# Tuning a minibinder against a NifU family protein

The target was a SUF system NifU family protein from the TACK group of archaea, a member of a family involved in assembling iron-sulfur clusters. The site was a largely helical surface with an adjoining loop, where nonpolar and charged side chains lay close together.

Target sequence: MSEIFEEKILYHYEHPSNRGVIEDAQIKHRDLNTLCGDQVTIYASLDGDVISDIKFQGIGCAISMASTSMLTEKVKGMNIKDVLELGQKDVLDMLGIESLTPMRVKCAMLGLRTLQKGIIEYTAKSGAQSPPANGSYS

Starting minibinder, 71 residues: DIDWILRIAELWRKNYGDFSDALDALEIYARESPGITRETIERIEEFYEAAEGGDEELLEEIMEILREKLQ

All structures and effects described here were predicted by computer, and none was tested experimentally.

The binder met the site with its first two helices. Helix 1 lay against target Leu84, Glu85 and the helix running through Arg113, Gln116 and Ile120, while helix 2 extended along target Lys117, Glu121 and Lys125. Each mutant was made from, and compared with, the parent sequence, meaning the best design up to that point.

## Helix 2 and the amino terminus

With Ile28His, the binder was predicted to bind far less strongly than the parent sequence. Ile28, on helix 2, had rested against target Lys117, Ile120 and Glu121. Lysine and glutamate have nonpolar stems beneath their charged tips, so an isoleucine can nestle among them, and a flat, polar histidine probably suited that surface poorly. The mutant could not be placed reliably on the target, so its contacts remained unknown. Ile28 stayed.

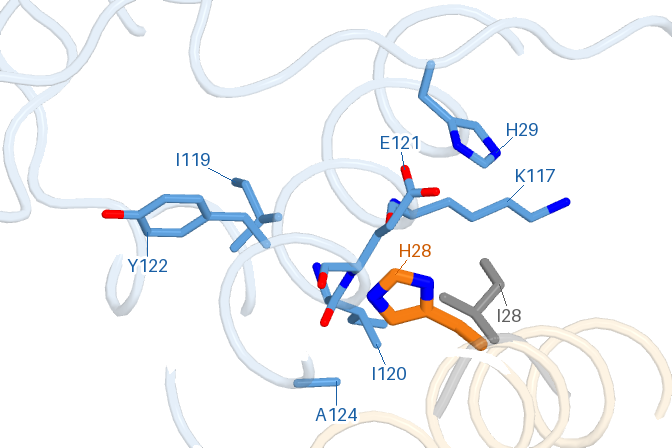
Ile28His laid onto the parent's pose near target Lys117, Ile120 and Glu121, with the old side chain in gray, the new in orange and target residues in blue. In every panel, a dashed line is a polar contact in that particular model; the description keeps to bonds found in a majority of the models.

The Asp1Ser and Asp21Glu double mutant looked likely, in the model, to bind more tightly than the parent sequence. On helix 2, Asp21 had leaned on target Arg113 and formed a salt bridge with it, whereas the longer Glu21 paired with target Lys106. Ser1 only grazed target Gln129, where Asp1 had made no lasting contact. Glutamate's extra reach may have helped, but the two effects were not separated. Both mutations were carried forward.

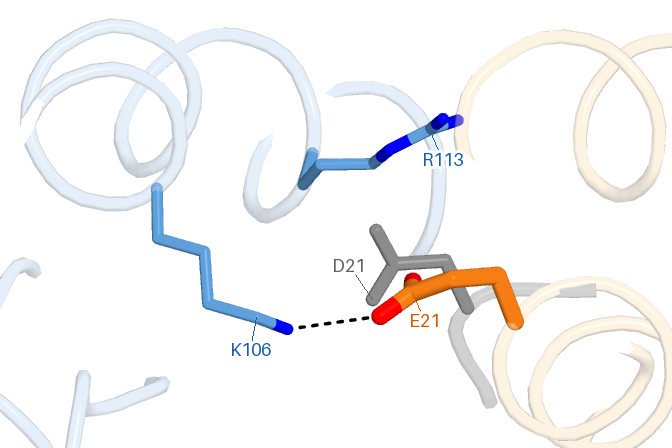
Asp21Glu with target Lys106 and Arg113.

In simulations of the complex, the mutant combining Ile5Met and Glu32Gly bound far less favorably. Met5 still lay on target Ile120, although binder Trp4 traded that residue for target Leu84. At the end of helix 2, Glu32 had pressed against target Glu121 and formed a salt bridge with Lys125, while glycine merely brushed target Ala124 and Lys125. Glycine removes side-chain packing and can loosen a helix, a plausible cause, though Met5 may have shared the blame. Neither was kept.

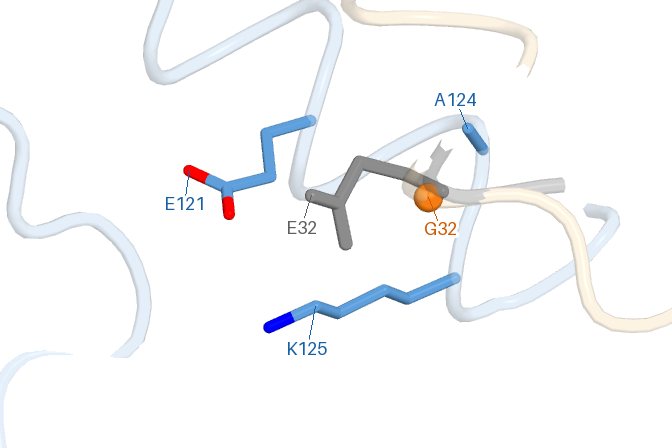
Glu32Gly beside target Glu121, Ala124 and Lys125.

When Glu32Asn was set against the parent sequence, its computed binding was superior. Asn32 kept the packing against target Glu121 and Lys125. It gave up the salt bridge to Lys125, but it also took a negative charge away from the acidic Glu121. Relief from that repulsion apparently outweighed both the lost bridge and a lost contact between binder Leu11 and target Glu85. Asn32 joined the parent sequence.

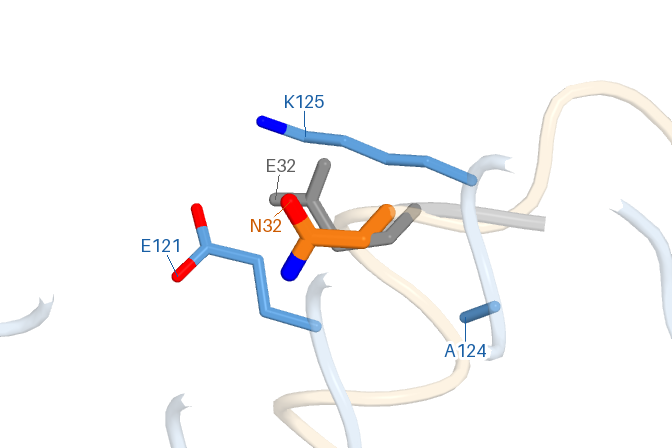
Glu32Asn with target Glu121, Ala124 and Lys125.

The bottom line on Ile2Leu was much poorer predicted binding. Neither residue, in the binder's opening loop, held a steady contact with the target, so the contacts did not explain the loss. Ile2 was retained.

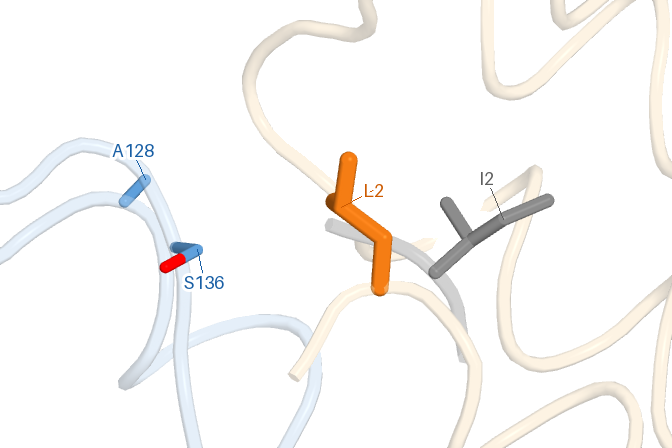
Ile2Leu with target Ala128 and Ser136.

## The central face and its charged borders

Modelled binding held about level with Ser1Ala and Ile8Thr together. Position 1 had no stable partner in either form. On helix 1, Ile8 had sat against target Leu84, and the smaller threonine only skimmed Leu84 and Ile120. Its neighbors may have compensated: binder Trp4 reached target Leu84, Leu11 returned to target Glu85, and Trp12 formed a hydrogen bond with target Gln116. The pair was not adopted.

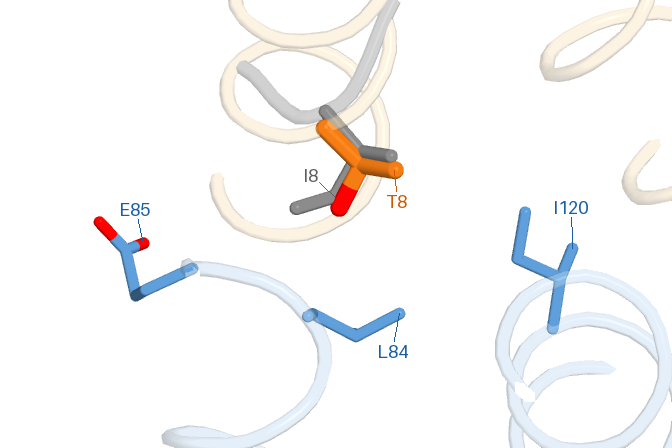
Ile8Thr among target Leu84, Glu85 and Ile120.

Given Ile8Phe and Pro34Ala, the binder was expected to bind far less strongly. Phe8 kept the contact with target Leu84 and added Gln116 and Ile120, and binder Trp4 also gained target Leu84, but binder Trp12 came away from target Ile120. Loop position 34 lightly touched target Ala124 either way. The bulky ring may have crowded Trp12, or losing proline may have loosened the loop. Both mutations were discarded.

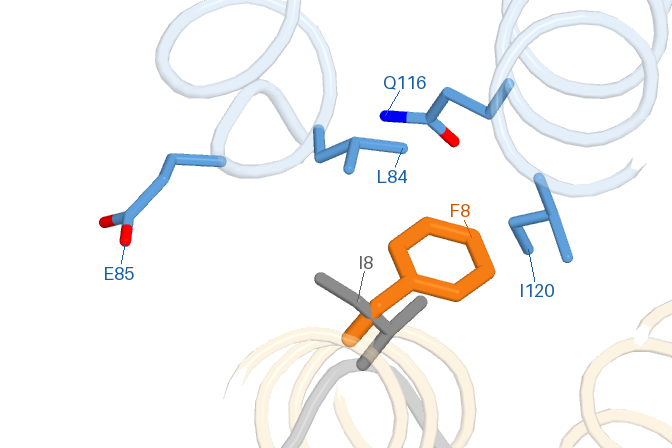
Ile8Phe with target Leu84, Glu85, Gln116 and Ile120.

Taken as a pair, Asp24Leu and Asn32Glu seemed likely, by prediction, to give looser binding than the parent sequence. On helix 2, Asp24 had just reached target Lys117, and leucine found no steady partner. Glu32 regained its salt bridge with target Lys125, along with its closeness to the like-charged Glu121. That agreed with the earlier preference for asparagine, although an exposed leucine could have added to the cost. The parent sequence stood.

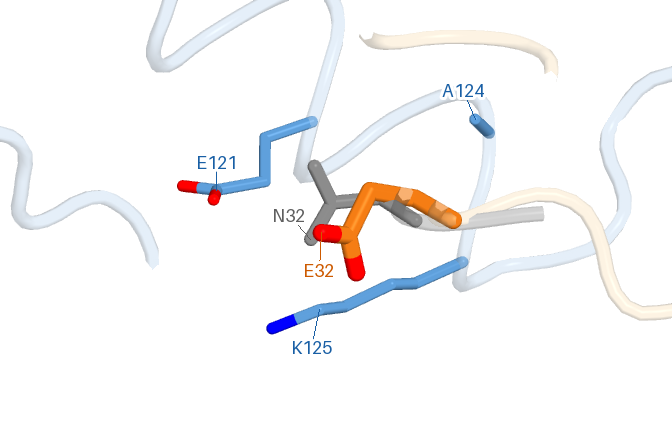
Asn32Glu beside target Glu121, Ala124 and Lys125.

The Arg7Leu and Tyr16Asp mutant bound far less favorably in simulation. Position 7 made no lasting contact in either model. Further along helix 1, Tyr16 had lain against target Met109, whereas aspartate formed a salt bridge with target Arg113 and a hydrogen bond to the backbone of target Gln88. The binder shifted, with Trp12 leaving target Lys117 and Leu11 meeting target Glu85. The new polar bonds may have come at the price of a poorer overall fit, and neither mutation was kept.

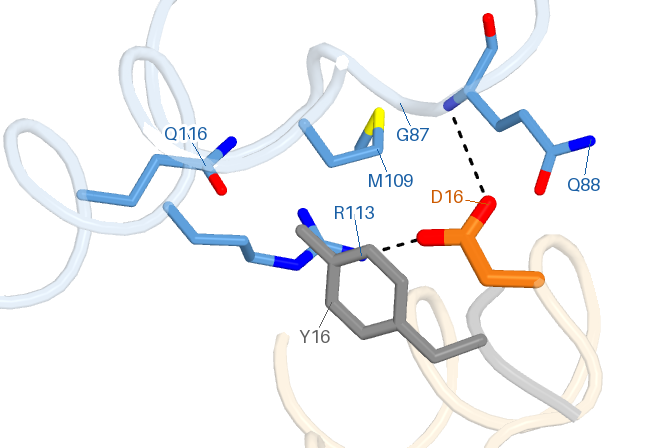
Tyr16Asp with target Gln88, Met109, Arg113 and Gln116.

Compared with the parent sequence, Ile8Thr with Glu52Gly showed superior predicted binding. Thr8 again replaced firm packing on target Leu84 with a light touch on Leu84 and Ile120, and binder Trp4, Leu11 and Trp12 made the same gains as before. Loop position 52 had no steady target contact as either residue. Because Ile8Thr had been neutral alongside Ser1Ala, the contacts did not explain the difference, and threonine could not take sole credit. Both mutations were carried forward.

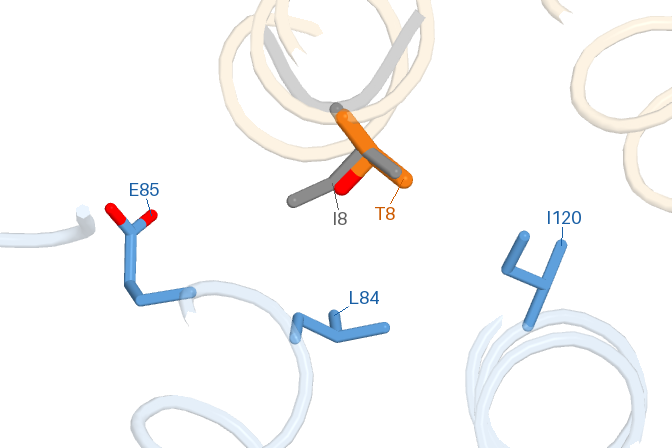
Ile8Thr with target Leu84, Glu85 and Ile120.

## Along helix 1

For Arg7Ile, the computed verdict was poorer binding. In the current parent sequence, Arg7 formed a salt bridge with target Glu85, while the short, uncharged isoleucine made no stable contact. Losing that charge pair was the likely cause, and Arg7 stayed.

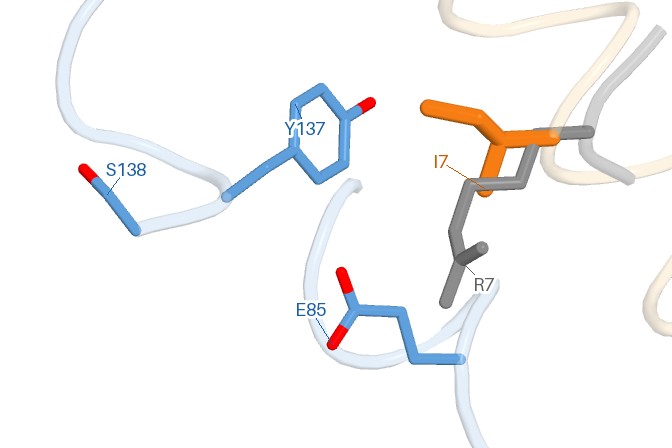
Arg7Ile with target Glu85, Tyr137 and Ser138.

With Thr8Met and Leu11His, predicted binding worsened sharply. Met8 settled onto target Leu84, which threonine had only skimmed, and binder Trp4 lost its hold there. His11 kept leucine's contact with target Glu85 and added hydrogen bonds to the backbone of target Glu85 and Leu86. As with Phe8, a large residue at position 8 seemed to displace a neighboring tryptophan, though stripping water from histidine may also have been costly. The pair was dropped.

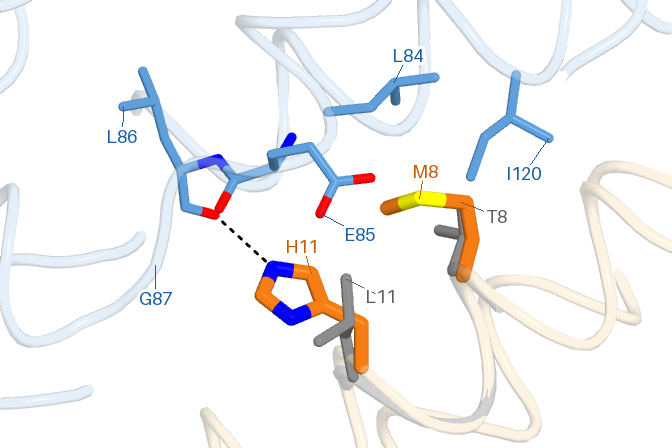
Thr8Met and Leu11His with target Leu84, Glu85, Leu86 and Ile120.

After the reversion Ser1Asp, the binder was predicted to bind about as strongly as before. Neither residue engaged the target steadily, which suggested that the chain's tip tolerated either one. Ser1 remained.

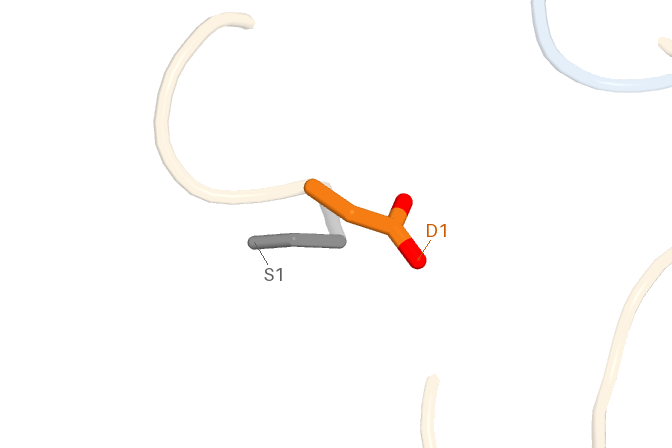
Ser1Asp, with no target residue near enough to draw.

Taken alone, Tyr16Arg appeared in the model to bind about as tightly as the parent sequence. Tyrosine had rested on target Met109 and Arg113, while arginine found no lasting partner. The contacts did not account for this tolerance, but it implied that the ring was dispensable in this setting, and that its loss alone was unlikely to explain the mutant containing Asp16. Tyr16 was retained.

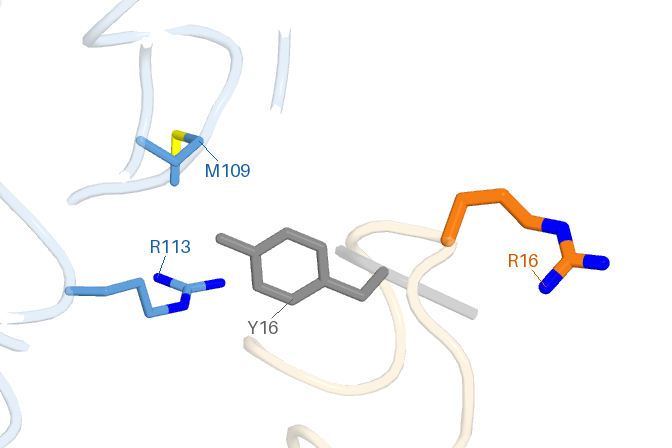
Tyr16Arg beside target Met109 and Arg113.

Simulated binding was far less favorable for Trp4Met combined with Pro34Met. Trp4 had spanned target Leu84, Ile120 and Thr123. Methionine kept Leu84 and Thr123 and reached target Lys81, but let go of Ile120. In the loop, Met34 lay on target Ala128, whereas proline had grazed target Ala124 and Lys125. A slender chain probably could not replace the broad indole ring, although this mutant, like the one containing Pro34Ala, also lost proline's rigidity. Neither change was kept.

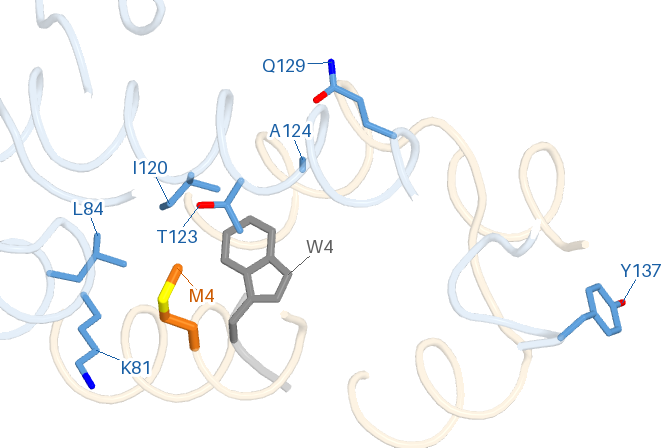
Trp4Met with target Lys81, Leu84, Ile120 and Thr123.

## Facing the target helix from Arg113 to Ile120

Set against the parent sequence, Trp12Phe with Ser33Val was superior in computed binding. Phe12 kept tryptophan's packing on target Gln116, Lys117 and Ile120, but gave up the contact with Arg113 and the hydrogen bond to Gln116. Binder Tyr16 now formed hydrogen bonds with target Gln116 and the Arg113 backbone, and binder Asn15 with the backbone of target Leu86. The smaller ring may have let this end of helix 1 settle more snugly. Loop position 33 only brushed target Ala124 before and after, but a contribution from valine could not be excluded. Both mutations entered the parent sequence.

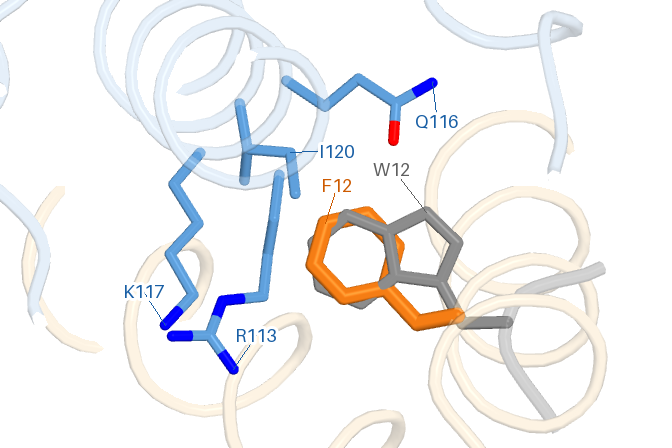
Trp12Phe with target Arg113, Gln116, Lys117 and Ile120.

Ala25Gln came down to much poorer modelled binding. Ala25, on helix 2, had scarcely reached target Ile120. Glutamine pressed against it, and binder Glu21 gained packing on target Arg113. The added contact probably meant a polar amide wedged into a tight, nonpolar space, a reminder that touching more of a target need not mean fitting it better. Ala25 stayed.

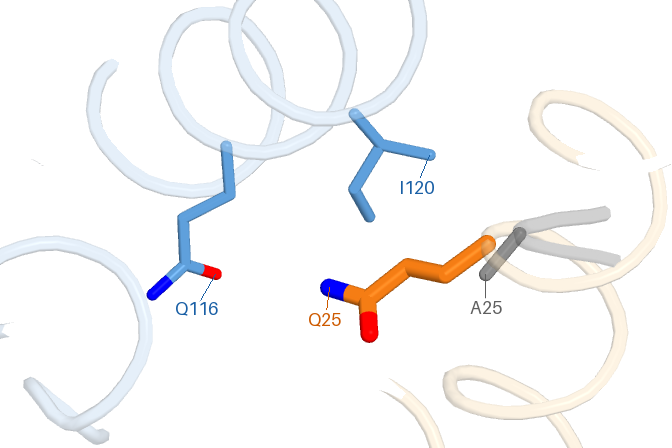
Ala25Gln beside target Gln116 and Ile120.

Predicted binding held with Glu21Asp. In this parent sequence Glu21 formed a salt bridge with target Arg113, which the shorter aspartate only grazed, and binder Asn15 lost its hydrogen bond to target Leu86. Neither loss had an evident cost, so either acid seemed acceptable, which cautioned against crediting the earlier gain to glutamate's reach alone. Glu21 remained.

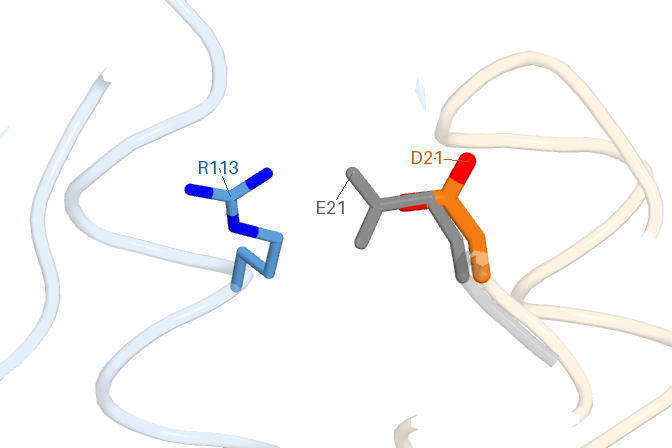
Glu21Asp with target Arg113.

Carrying Phe12Glu and Tyr16Val, the binder was expected to bind far less strongly. The two rings had covered the target helix from Met109 to Ile120, and neither replacement made a steady contact. The binder moved: Ile5 and Thr8 left target Ile120, Trp4 exchanged target Thr123 for Gln116 and a hydrogen bond to the Leu84 backbone, and Glu21 approached the like-charged target Asp31. Since position 16 had tolerated arginine, a charge at the nonpolar position 12 was the likelier cause, though valine was never tested alone. Both were rejected.

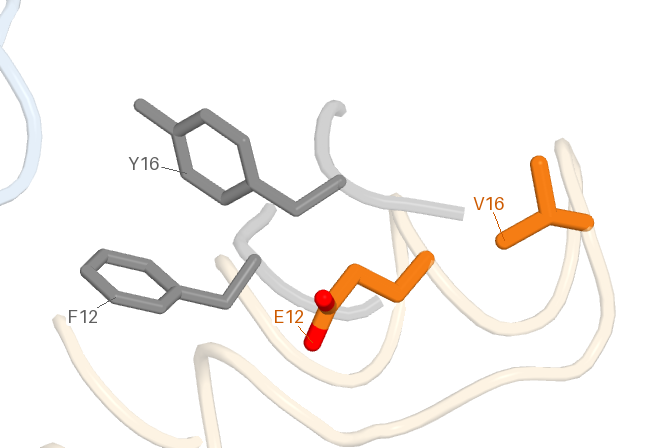
Phe12Glu and Tyr16Val, with the old binder laid onto the new pose and no target residue near enough to draw.

## The whole interface

The best design was the parent sequence formed when Trp12Phe and Ser33Val were added to Asp1Ser, Ile8Thr, Asp21Glu, Glu32Asn and Glu52Gly. Its predicted binding was far better than that of the starting design, and its interface was modelled with confidence.

Final sequence: SIDWILRTAELFRKNYGDFSEALDALEIYARNVPGITRETIERIEEFYEAAGGGDEELLEEIMEILREKLQ

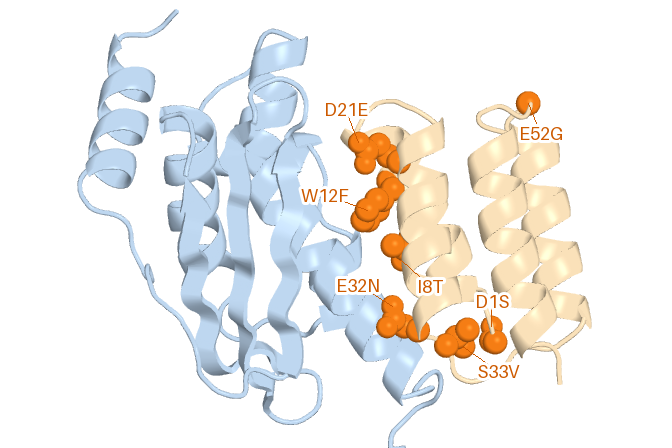
The final complex, with the target in pale blue, the binder in pale orange and side chains that differ from the start as orange spheres.

The predictions favored a nonpolar cluster around target Ile120, built from a broad aromatic at binder position 4, isoleucines at 5 and 28, and an aromatic at 12, where phenylalanine served in the best design. Between these larger residues they favored small ones, threonine at 8 and alanine at 25.

Around that core, the favored binder offered Arg7 and Leu11 to target Glu85, an acid at 21 near target Arg113, and a neutral asparagine at 32 beside target Glu121 and Lys125. Binder Asn15 and Tyr16 supplied hydrogen bonds, although tyrosine had earlier been replaceable by arginine.

The predictions argued most directly against histidine at 28, glutamine at 25, a negative charge at 32, isoleucine in place of Arg7 and, for no visible reason, leucine at 2. With less certainty, because the mutations came in pairs, they also disfavored bulk at 8, acids at 12 or 16, glycine at 32, and replacing Trp4 or Pro34.